Designing a minibinder against ribonuclease P protein

The target is the ribonuclease P protein component from Erysipelotrichia.

Target sequence: MKKELRVKTNEEFQKIITCGKCKTSHSFVMCYYPTEKERDRIGISVGKKIGNAVIRNKVKRQVRMMVQQSCNFKTGYDYIFIVRTNYLKFDYQKNKNDLSRLYNSVYNR

Starting binder sequence: MEEKKETREELIEIAEDLLDVIVERVGVKGEKAKEIAEEIIKNFASNGGDEDFIAALLKLFMAFLKKMA

Predicted complex (target, then binder):
Amino acid sequence: MKKELRVKTNEEFQKIITCGKCKTSHSFVMCYYPTEKERDRIGISVGKKIGNAVIRNKVKRQVRMMVQQSCNFKTGYDYIFIVRTNYLKFDYQKNKNDLSRLYNSVYNR
Amino acid sequence: MEEKKETREELIEIAEDLLDVIVERVGVKGEKAKEIAEEIIKNFASNGGDEDFIAALLKLFMAFLKKMA
């Protein structure tokens, strides 16, 4: 995922979670907030409850891949995906489908 | 599209995952931490969040803030 498409600063993260809307799924909490930029930004957060650093880094890489394959960066929103512990109960394809369904619930009608 | 309600235990797990991420990313201290936590809970409430989920968030944030004191 390209650097300009990432939610990078803590101020950006804070704005999305305090001012935006959030939806939940089996494996994710997705928060989103309107953006003034031409391209959407997407942040991925993996909490310590998911596992050790090796597991968390693996999950973060997997979710970045799902985002690249499933998301259109031209929806008019910035997004934060927070990974739930349920993520570990499902395989990659099921989690990718879950992320896609959640994302499309905001963008696609 | 049907919304599936989580159990109380699942709501607590979601709240804990959110708290873990928020504390790490936001960098909360003292009274400012309390203000930010209250604003986050209010935002989830205004997004039509489950009352049990909001209560779990509040409980966990307050417990966390007591540890920092």

All structures and outcomes here come from computed predictions of the interface, not from measurements.

What happens when the starting binder takes I14V/E16H/D17E, all in helix 1?

Result: Predicted binding is about the same. The starting design has no reliable placement on the target, so there are no old contacts to compare. In the variant, binder Val14 rests against target Thr24 and Arg84, while His16 only grazes target Lys49. Binder Glu17 forms a salt bridge with target Arg84 and a hydrogen bond to the backbone of Thr85. These plausible contacts bring no clear gain, and the starting design remains the running best.

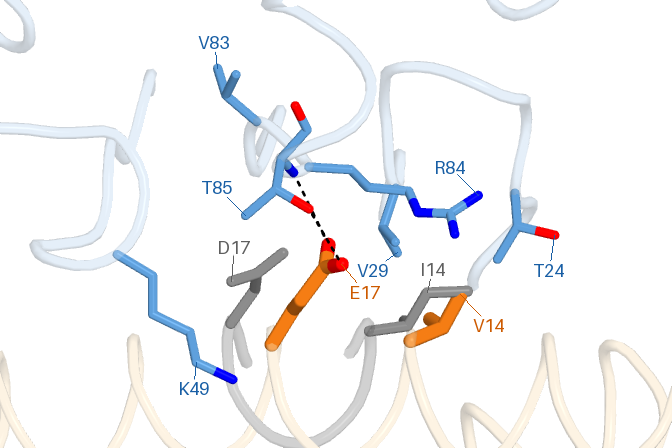
D17E and I14V near target Thr24, Arg84 and Thr85, with old side chains in gray, new ones in orange and target residues in blue. In every panel, a dashed line is a polar contact in that particular model; the discussion ignores those that don't recur across predictions.

How does the starting design respond to N43D/I54V, in helices 2 and 3 respectively?

Result: Predicted binding is stronger. The binder now has a defined position, with its Val54 against target Thr24. Binder Asp43 makes no lasting contact. The smaller valine may fit better than isoleucine, but neither replacement is tested alone. Both enter the running best.

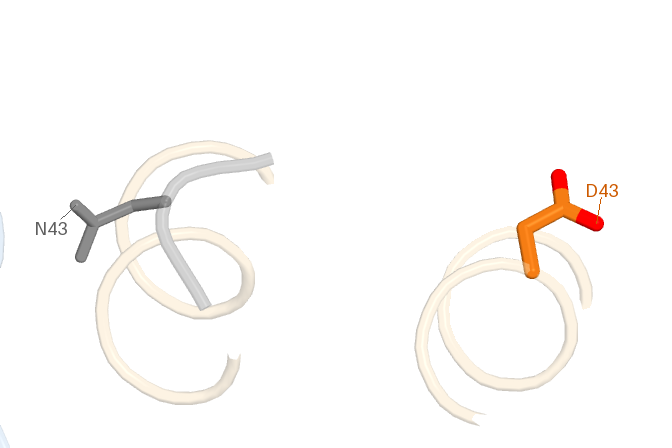
N43D, with the old binder laid onto the new pose and no target residue near enough to draw.

What comes of enlarging two helix 1 side chains with L18Y/V21L?

Result: The pair is predicted to impair binding severely. In the running best, binder Leu18 lies against target Val29 and Ile82, and binder Val21 against target Ser45 and Ile82. The variant can no longer be placed reliably. This largely nonpolar patch may lack room for the added bulk or a partner for tyrosine's hydroxyl. Neither replacement is kept.

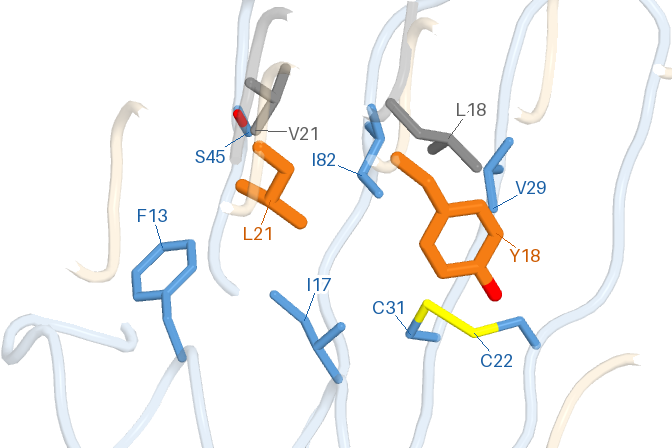
V21L and L18Y among target Phe13, Val29, Ser45 and Ile82.

What about E16Q/E51R/V54L, spread over helices 1 and 3?

Result: These replacements are expected to hurt binding and are dropped. Beforehand, binder Glu16 brushes target Lys49, Glu51 meets target Lys23, and Val54 meets target Thr24. Afterward, the binder's position is uncertain. Removing negative charge near lysines and adding a positive arginine could be unfavorable, though leucine's different shape may also matter.

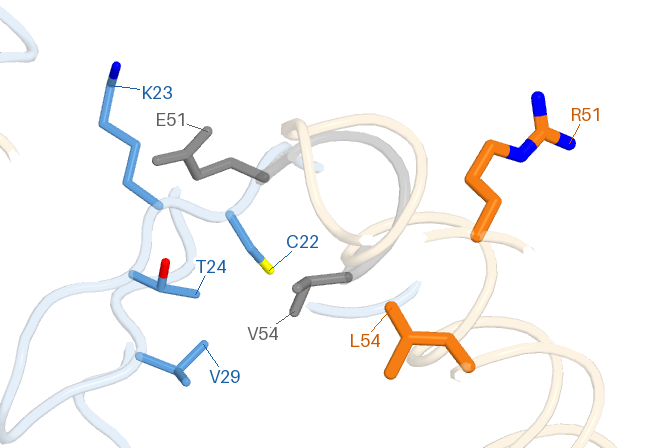
E51R and V54L near target Lys23 and Thr24, with the variant laid onto the earlier design's pose.

Where does E3H/D17Q/V54L take the design?

Result: Predicted binding is weaker, so the running best stands. Binder Glu3, in the opening loop, has no regular partner to lose. Binder Asp17, however, forms a salt bridge with target Lys49 and hydrogen bonds with Thr85, and neutral glutamine cannot preserve the charge pairing. V54L is also suspect, since it recurs from the previous variant. With no dependable model of the new complex, the cause stays open.

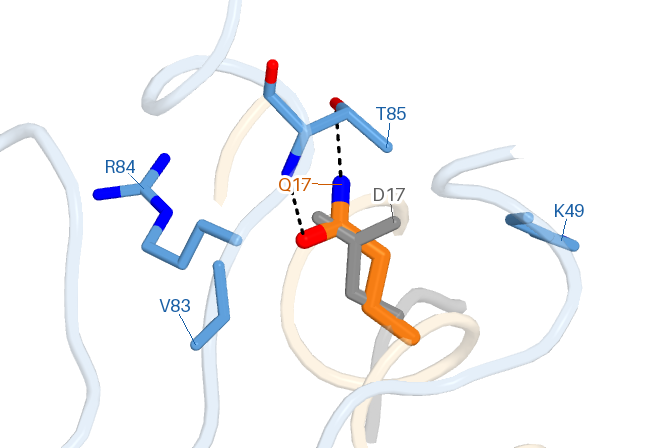
D17Q beside target Lys49, Arg84 and Thr85.

How does E6Q/E10Q/A55V fare, altering the opening loop, helix 1 and helix 3?

Result: It is predicted to impair binding and is set aside. Binder Glu6 and Glu10 make no persistent contacts in the running best, whereas Ala55 sits against target Cys22. The variant has no well-defined docking position. A branched, nonpolar valine may suit that spot poorly, or losing negative charge may reduce attraction to this basic target.

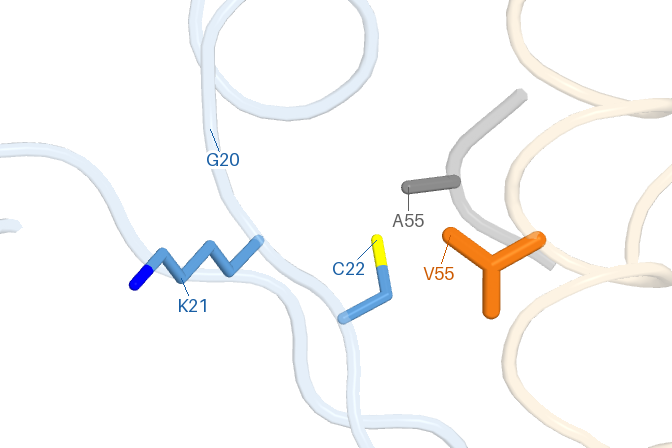
A55V beside target Gly20, Lys21 and Cys22.

What if two of those glutamates change in another way, through E6Y/E51D?

Result: This is expected to help binding. Where Glu6 had no stable contact, binder Tyr6 leans on target Thr24. Binder Asp51 retains glutamate's contact with target Lys23, adds Cys22, and hydrogen bonds to the backbone and side chain of Thr24. The ring offers packing surface, and the shorter acid seems to position its oxygens well. Although binder Asp17 loses its bond to the target Thr85 backbone, both replacements carry forward.

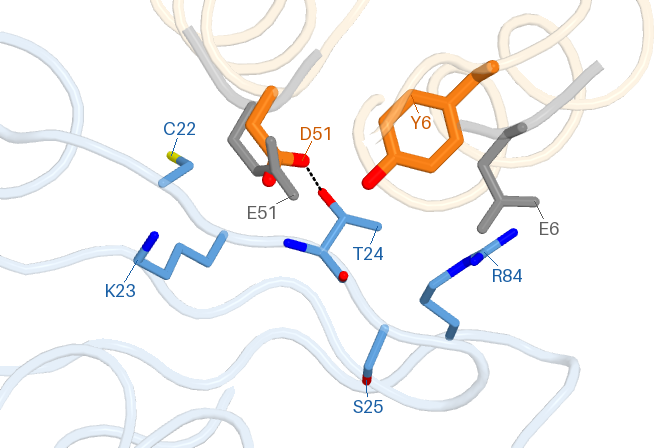
E51D and E6Y around target Cys22, Lys23 and Thr24.

What does trimming a helix 3 side chain with L58A do?

Result: The single replacement is predicted to improve binding and is retained. Binder Leu58 presses against target Ile17, which Ala58 hardly reaches. Elsewhere, binder Asp17 regains its bond to the target Thr85 backbone, Val21 gains target Phe13, and Ala55 gains target Lys21. Binder Leu18 and Met62 lose target Ile82 and Thr18, respectively. The scattered changes suggest that removing bulk lets the helices settle more favorably.

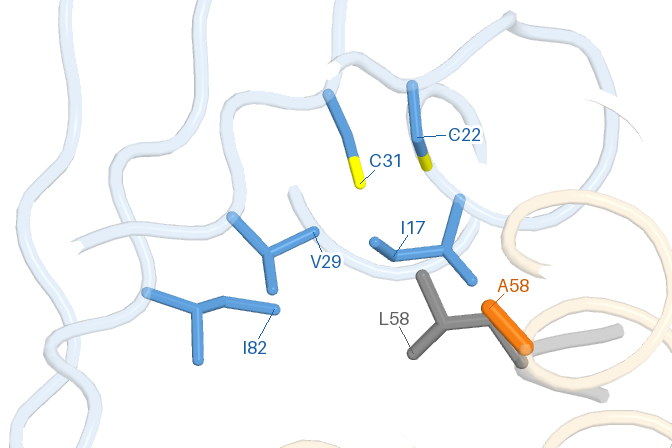
L58A facing target Ile17, Cys22, Val29, Cys31 and Ile82.

What follows from Y6W/V26I/A55L/K59E?

Result: Predicted binding is much weaker, and the set is discarded. In the running best, binder Tyr6 touches target Thr24 and bonds to its backbone, while Val26 in helix 1 skims target Gln14. In helix 3, binder Ala55 meets target Lys21 and Cys22, and Lys59 meets target Thr18 and bonds to the Gly20 backbone. Glutamate cannot replace lysine as a hydrogen bond donor, and the larger side chains may crowd the interface, but the variant's placement is too uncertain to tell.

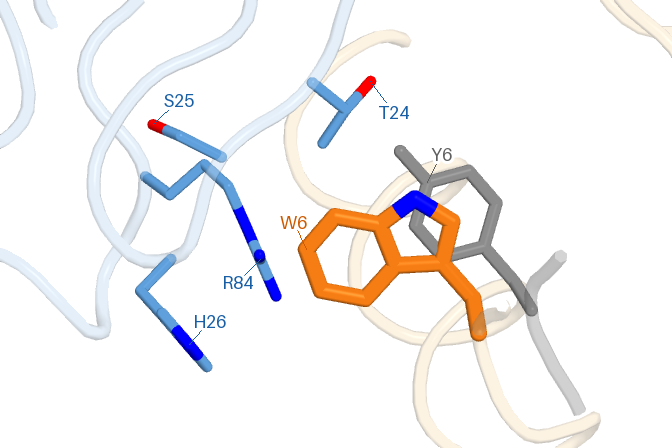
Y6W near target Thr24, Ser25, His26 and Arg84.

How does M1G/A55T/K66L compare with the running best?

Result: Binding is predicted to improve, and all three replacements stay. Binder Thr55 keeps alanine's contact with target Lys21 and hydrogen bonds to the backbone of Cys22, plausibly through its hydroxyl. In helix 3, binder Leu66 still touches target Gln14 but lacks lysine's hydrogen bond. Binder Gly1 gives up methionine's faint contacts, and Ile22 gains target Phe13. The threonine bond is an appealing explanation, though it is not isolated.

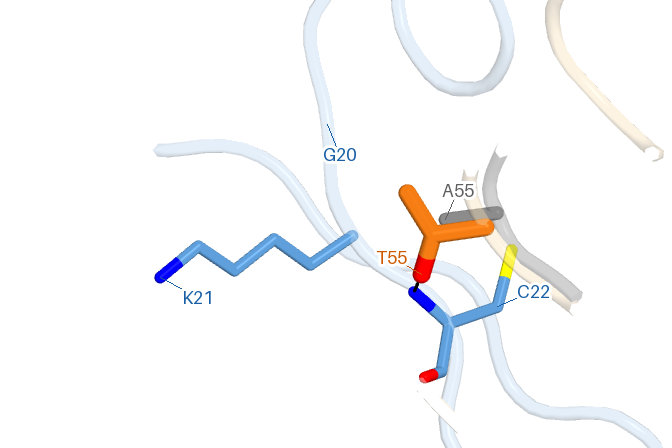
A55T next to target Gly20, Lys21 and Cys22.

What is the effect of adding positive charge with E16K/N47K?

Result: Predicted binding is essentially unchanged. Binder Lys16 only brushes target Lys49, as glutamate did, and loop position 47 has no consistent partner with either side chain. These peripheral sites appear tolerant, so net charge alone is a poor guide. The running best keeps Glu16 and Asn47.

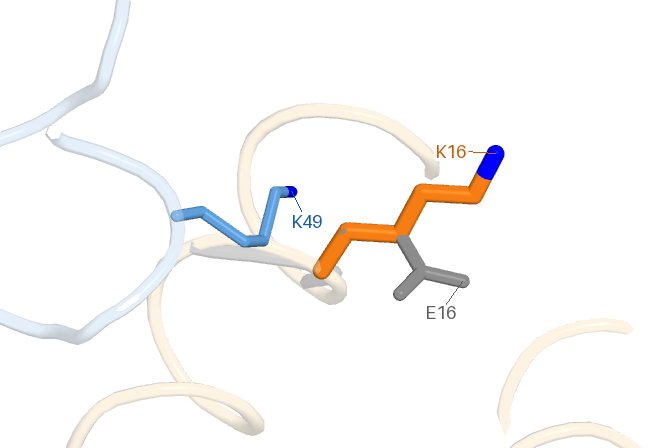
E16K near target Lys49.

What should we expect from D51N/M62H, both in helix 3?

Result: The pair is expected to hurt binding and is not adopted. Binder Asn51 still meets target Lys23 and the Thr24 backbone, but lacks aspartate's charge and its bond to the Thr24 side chain. Binder Met62 covers target Phe13, Gln14 and Ile17, whereas His62 touches Gln14 and Thr18. Binder Ile22 also loses target Phe13. Polar histidine may be a poor match for this hydrophobic patch, though either replacement could be responsible.

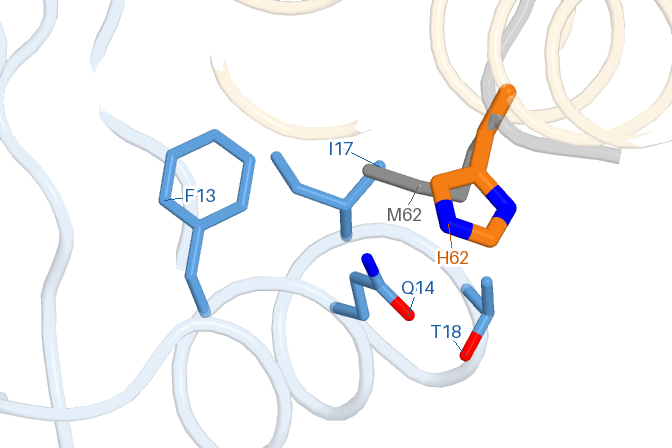
M62H beside target Phe13, Gln14, Ile17 and Thr18.

And how does the design do with E35A/F61L/M62L?

Result: Predicted binding is stronger, making this the running best. Binder Leu62 keeps methionine's contacts with target Gln14 and Ile17 but not Phe13, so reaching that ring from here seems dispensable. Binder Lys59 trades packing against target Thr18 for a bond to the Ile17 backbone. Binder positions 35, in helix 2, and 61, in helix 3, have no sustained target contact before or after, so any contribution from them is unexplained.

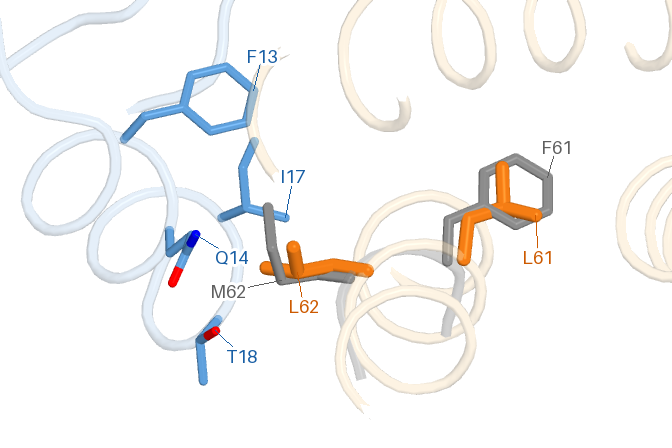
M62L and F61L with target Phe13, Gln14, Ile17 and Thr18.

What happens with A15G/R25K/K29D/A69Q, two replacements in helix 1 and two in loops?

Result: Together they are predicted to improve binding, and all are kept. Only binder position 25 engages the target. Arg25 lies against target Phe13 and hydrogen bonds to Asn10 and the Thr9 backbone. Binder Lys25 lies against target Asn10 and Phe13, while its own backbone bonds to Asn10 and, newly, Gln14. Binder Asp51 loses its bond to the target Thr24 side chain. These mixed changes do not clearly explain the gain.

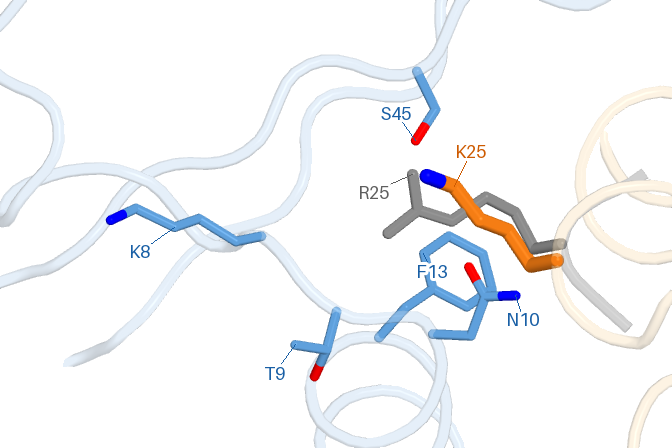
R25K near target Thr9, Asn10 and Phe13.

What do two serines, G1S/K25S, make of that arrangement?

Result: There is little change in predicted binding. Binder Ser25 preserves the backbone bonds to target Asn10 and Gln14 and the contact with Phe13, exchanging lysine's packing against Asn10 for a side-chain bond to Gln14. Binder Ile22 gains target Ile17, and position 1 stays unengaged. A long, positive side chain appears unnecessary at position 25, but the running best is unchanged.

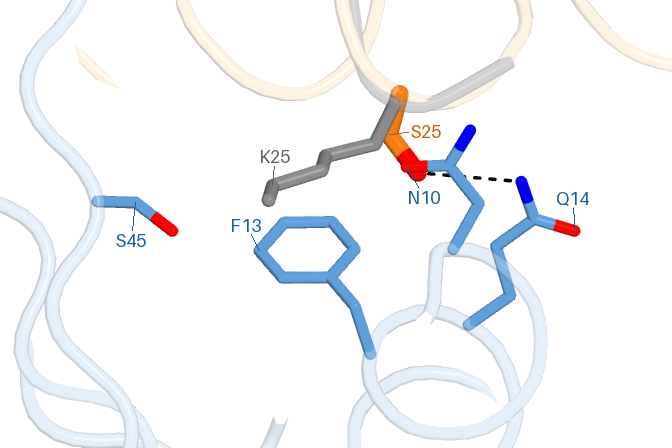
K25S among target Asn10, Phe13, Gln14 and Ser45.

How does the more hydrophobic set V21I/K25F/T55V perform?

Result: Predicted binding is weaker, and none of it carries forward. Binder Ile21 adds target Val46 to valine's contacts, and Phe25 spreads over target Asn10, Phe13 and Gln14. However, the backbone bonds from binder position 25 disappear. Binder Val55, lacking threonine's hydroxyl, touches target Cys22 without bonding to it, and binder Lys59 loses its bonds to the target Ile17 and Thr18 backbones. The added packing probably fails to repay the lost hydrogen bonds.

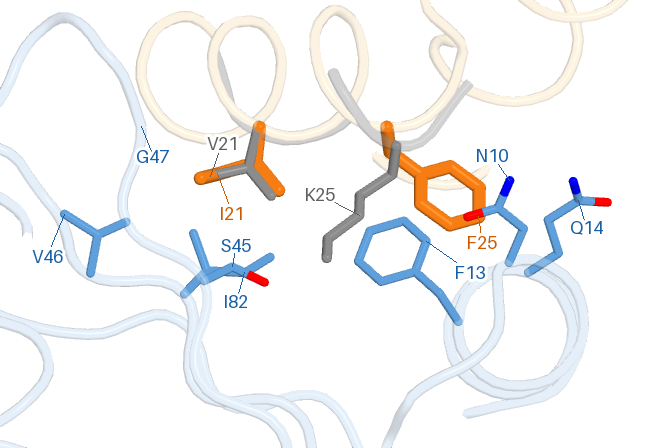
V21I and K25F near target Asn10, Phe13, Gln14, Val46 and Ile82.

What if binder position 58 receives an aromatic ring through A58F?

Result: This replacement is predicted to impair binding, so alanine stays. Binder Ala58 just grazes target Ile17 and Cys22, while Phe58 contacts both, plus Phe13, Cys31 and Ile82. Yet binder Ile22 loses target Phe13, and the Lys25 backbone loses its bond to target Gln14. Since leucine also fares worse than alanine here, bulk probably disturbs the seating of the helices, even when it adds hydrophobic contacts.

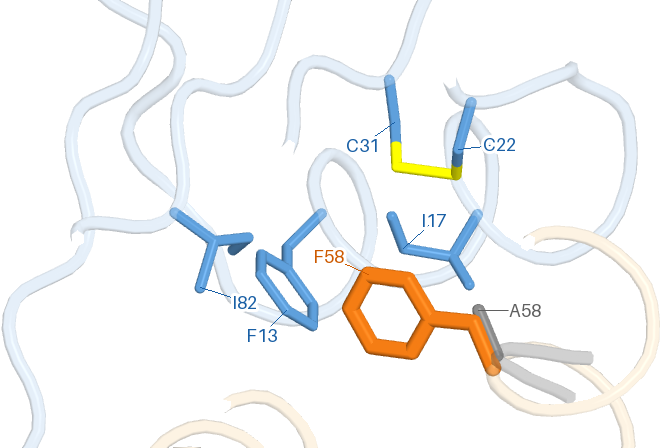
A58F among target Phe13, Ile17, Cys22, Cys31 and Ile82.

What does L18I/E24D/K25V do along helix 1?

Result: Predicted binding stays about level, and the running best is retained. Binder Ile18 meets target Val29 just as leucine does. Binder Asp24 forms a salt bridge with target Lys48, which Glu24 scarcely reaches. Binder Val25 keeps lysine's packing but loses the backbone bond to target Gln14, while Asp51 regains its bond to the target Thr24 side chain. Gains and losses may cancel.

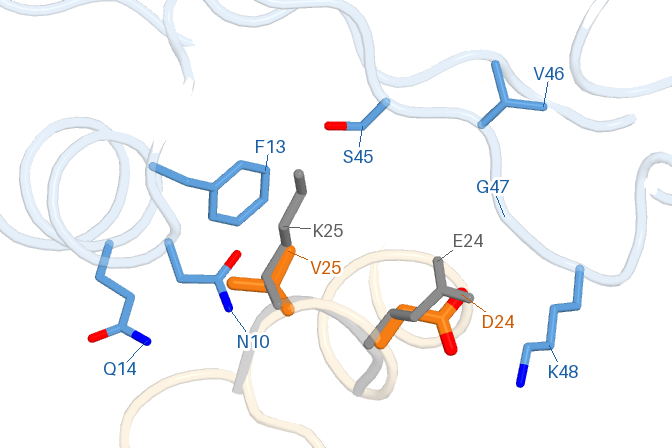
K25V and E24D near target Asn10, Phe13, Gln14 and Lys48.

The overall best design carries M1G/E6Y/A15G/R25K/K29D/E35A/N43D/E51D/I54V/A55T/L58A/F61L/M62L/K66L/A69Q. Its predicted binding is far stronger than that of the start, and its interface is modelled with confidence.

Final binder sequence: GEEKKYTREELIEIGEDLLDVIVEKVGVDGEKAKAIAEEIIKDFASNGGDDDFVTALAKLLLAFLLKMQ

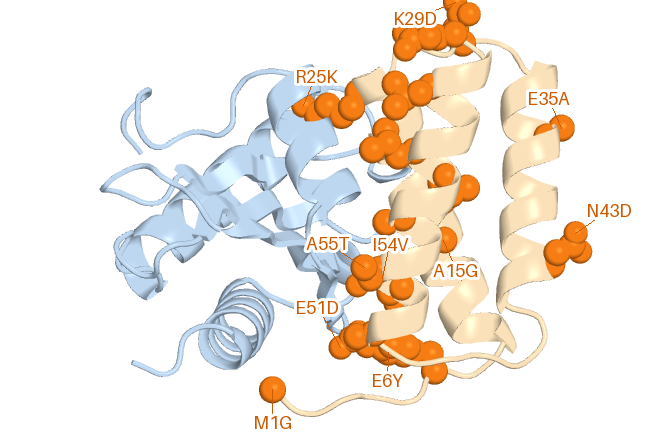
The whole final complex, with the target in pale blue, the binder in pale orange and side chains that differ from the start as orange spheres.

So what does this target want from a binder? Along helix 1, the predictions favor moderately sized nonpolar side chains: binder Ile14 against target Thr24, Leu18 against target Val29, Val21 against target Phe13, Ser45 and Ile82, and Ile22 against target Phe13. Acids border that strip. In the final model, binder Asp17 engages target Arg84 and Thr85, and binder Asp20, never varied, bonds to the backbones of target Lys48 and Lys49. Binder Glu16 pairs with target Lys49, although that position appears tolerant. At binder position 25, backbone bonding to target Asn10 seems to matter more than charge, and it survives with lysine, serine or valine.

Along helix 3, the predictions favor side chains that hydrogen bond to the target's backbone: a short acid at binder position 51 for target Thr24, threonine at 55 for target Cys22, and lysine at 59 for target Ile17, Thr18 and Gly20. Binder Leu62 supplies nonpolar contact with target Ile17, and Tyr6 reaches from the opening loop to target Thr24.

The clearest preference, because it is tested alone, is for alanine over leucine or phenylalanine at binder position 58. Combined replacements suggest, less firmly, avoiding extra bulk at binder positions 18 and 21, loss of the acids at 17 and 51, leucine at 54, valine or leucine at 55, an acid at 59 and histidine at 62. Overall, the predictions favor a close fit that preserves backbone hydrogen bonds over larger side chains that simply touch more of the target.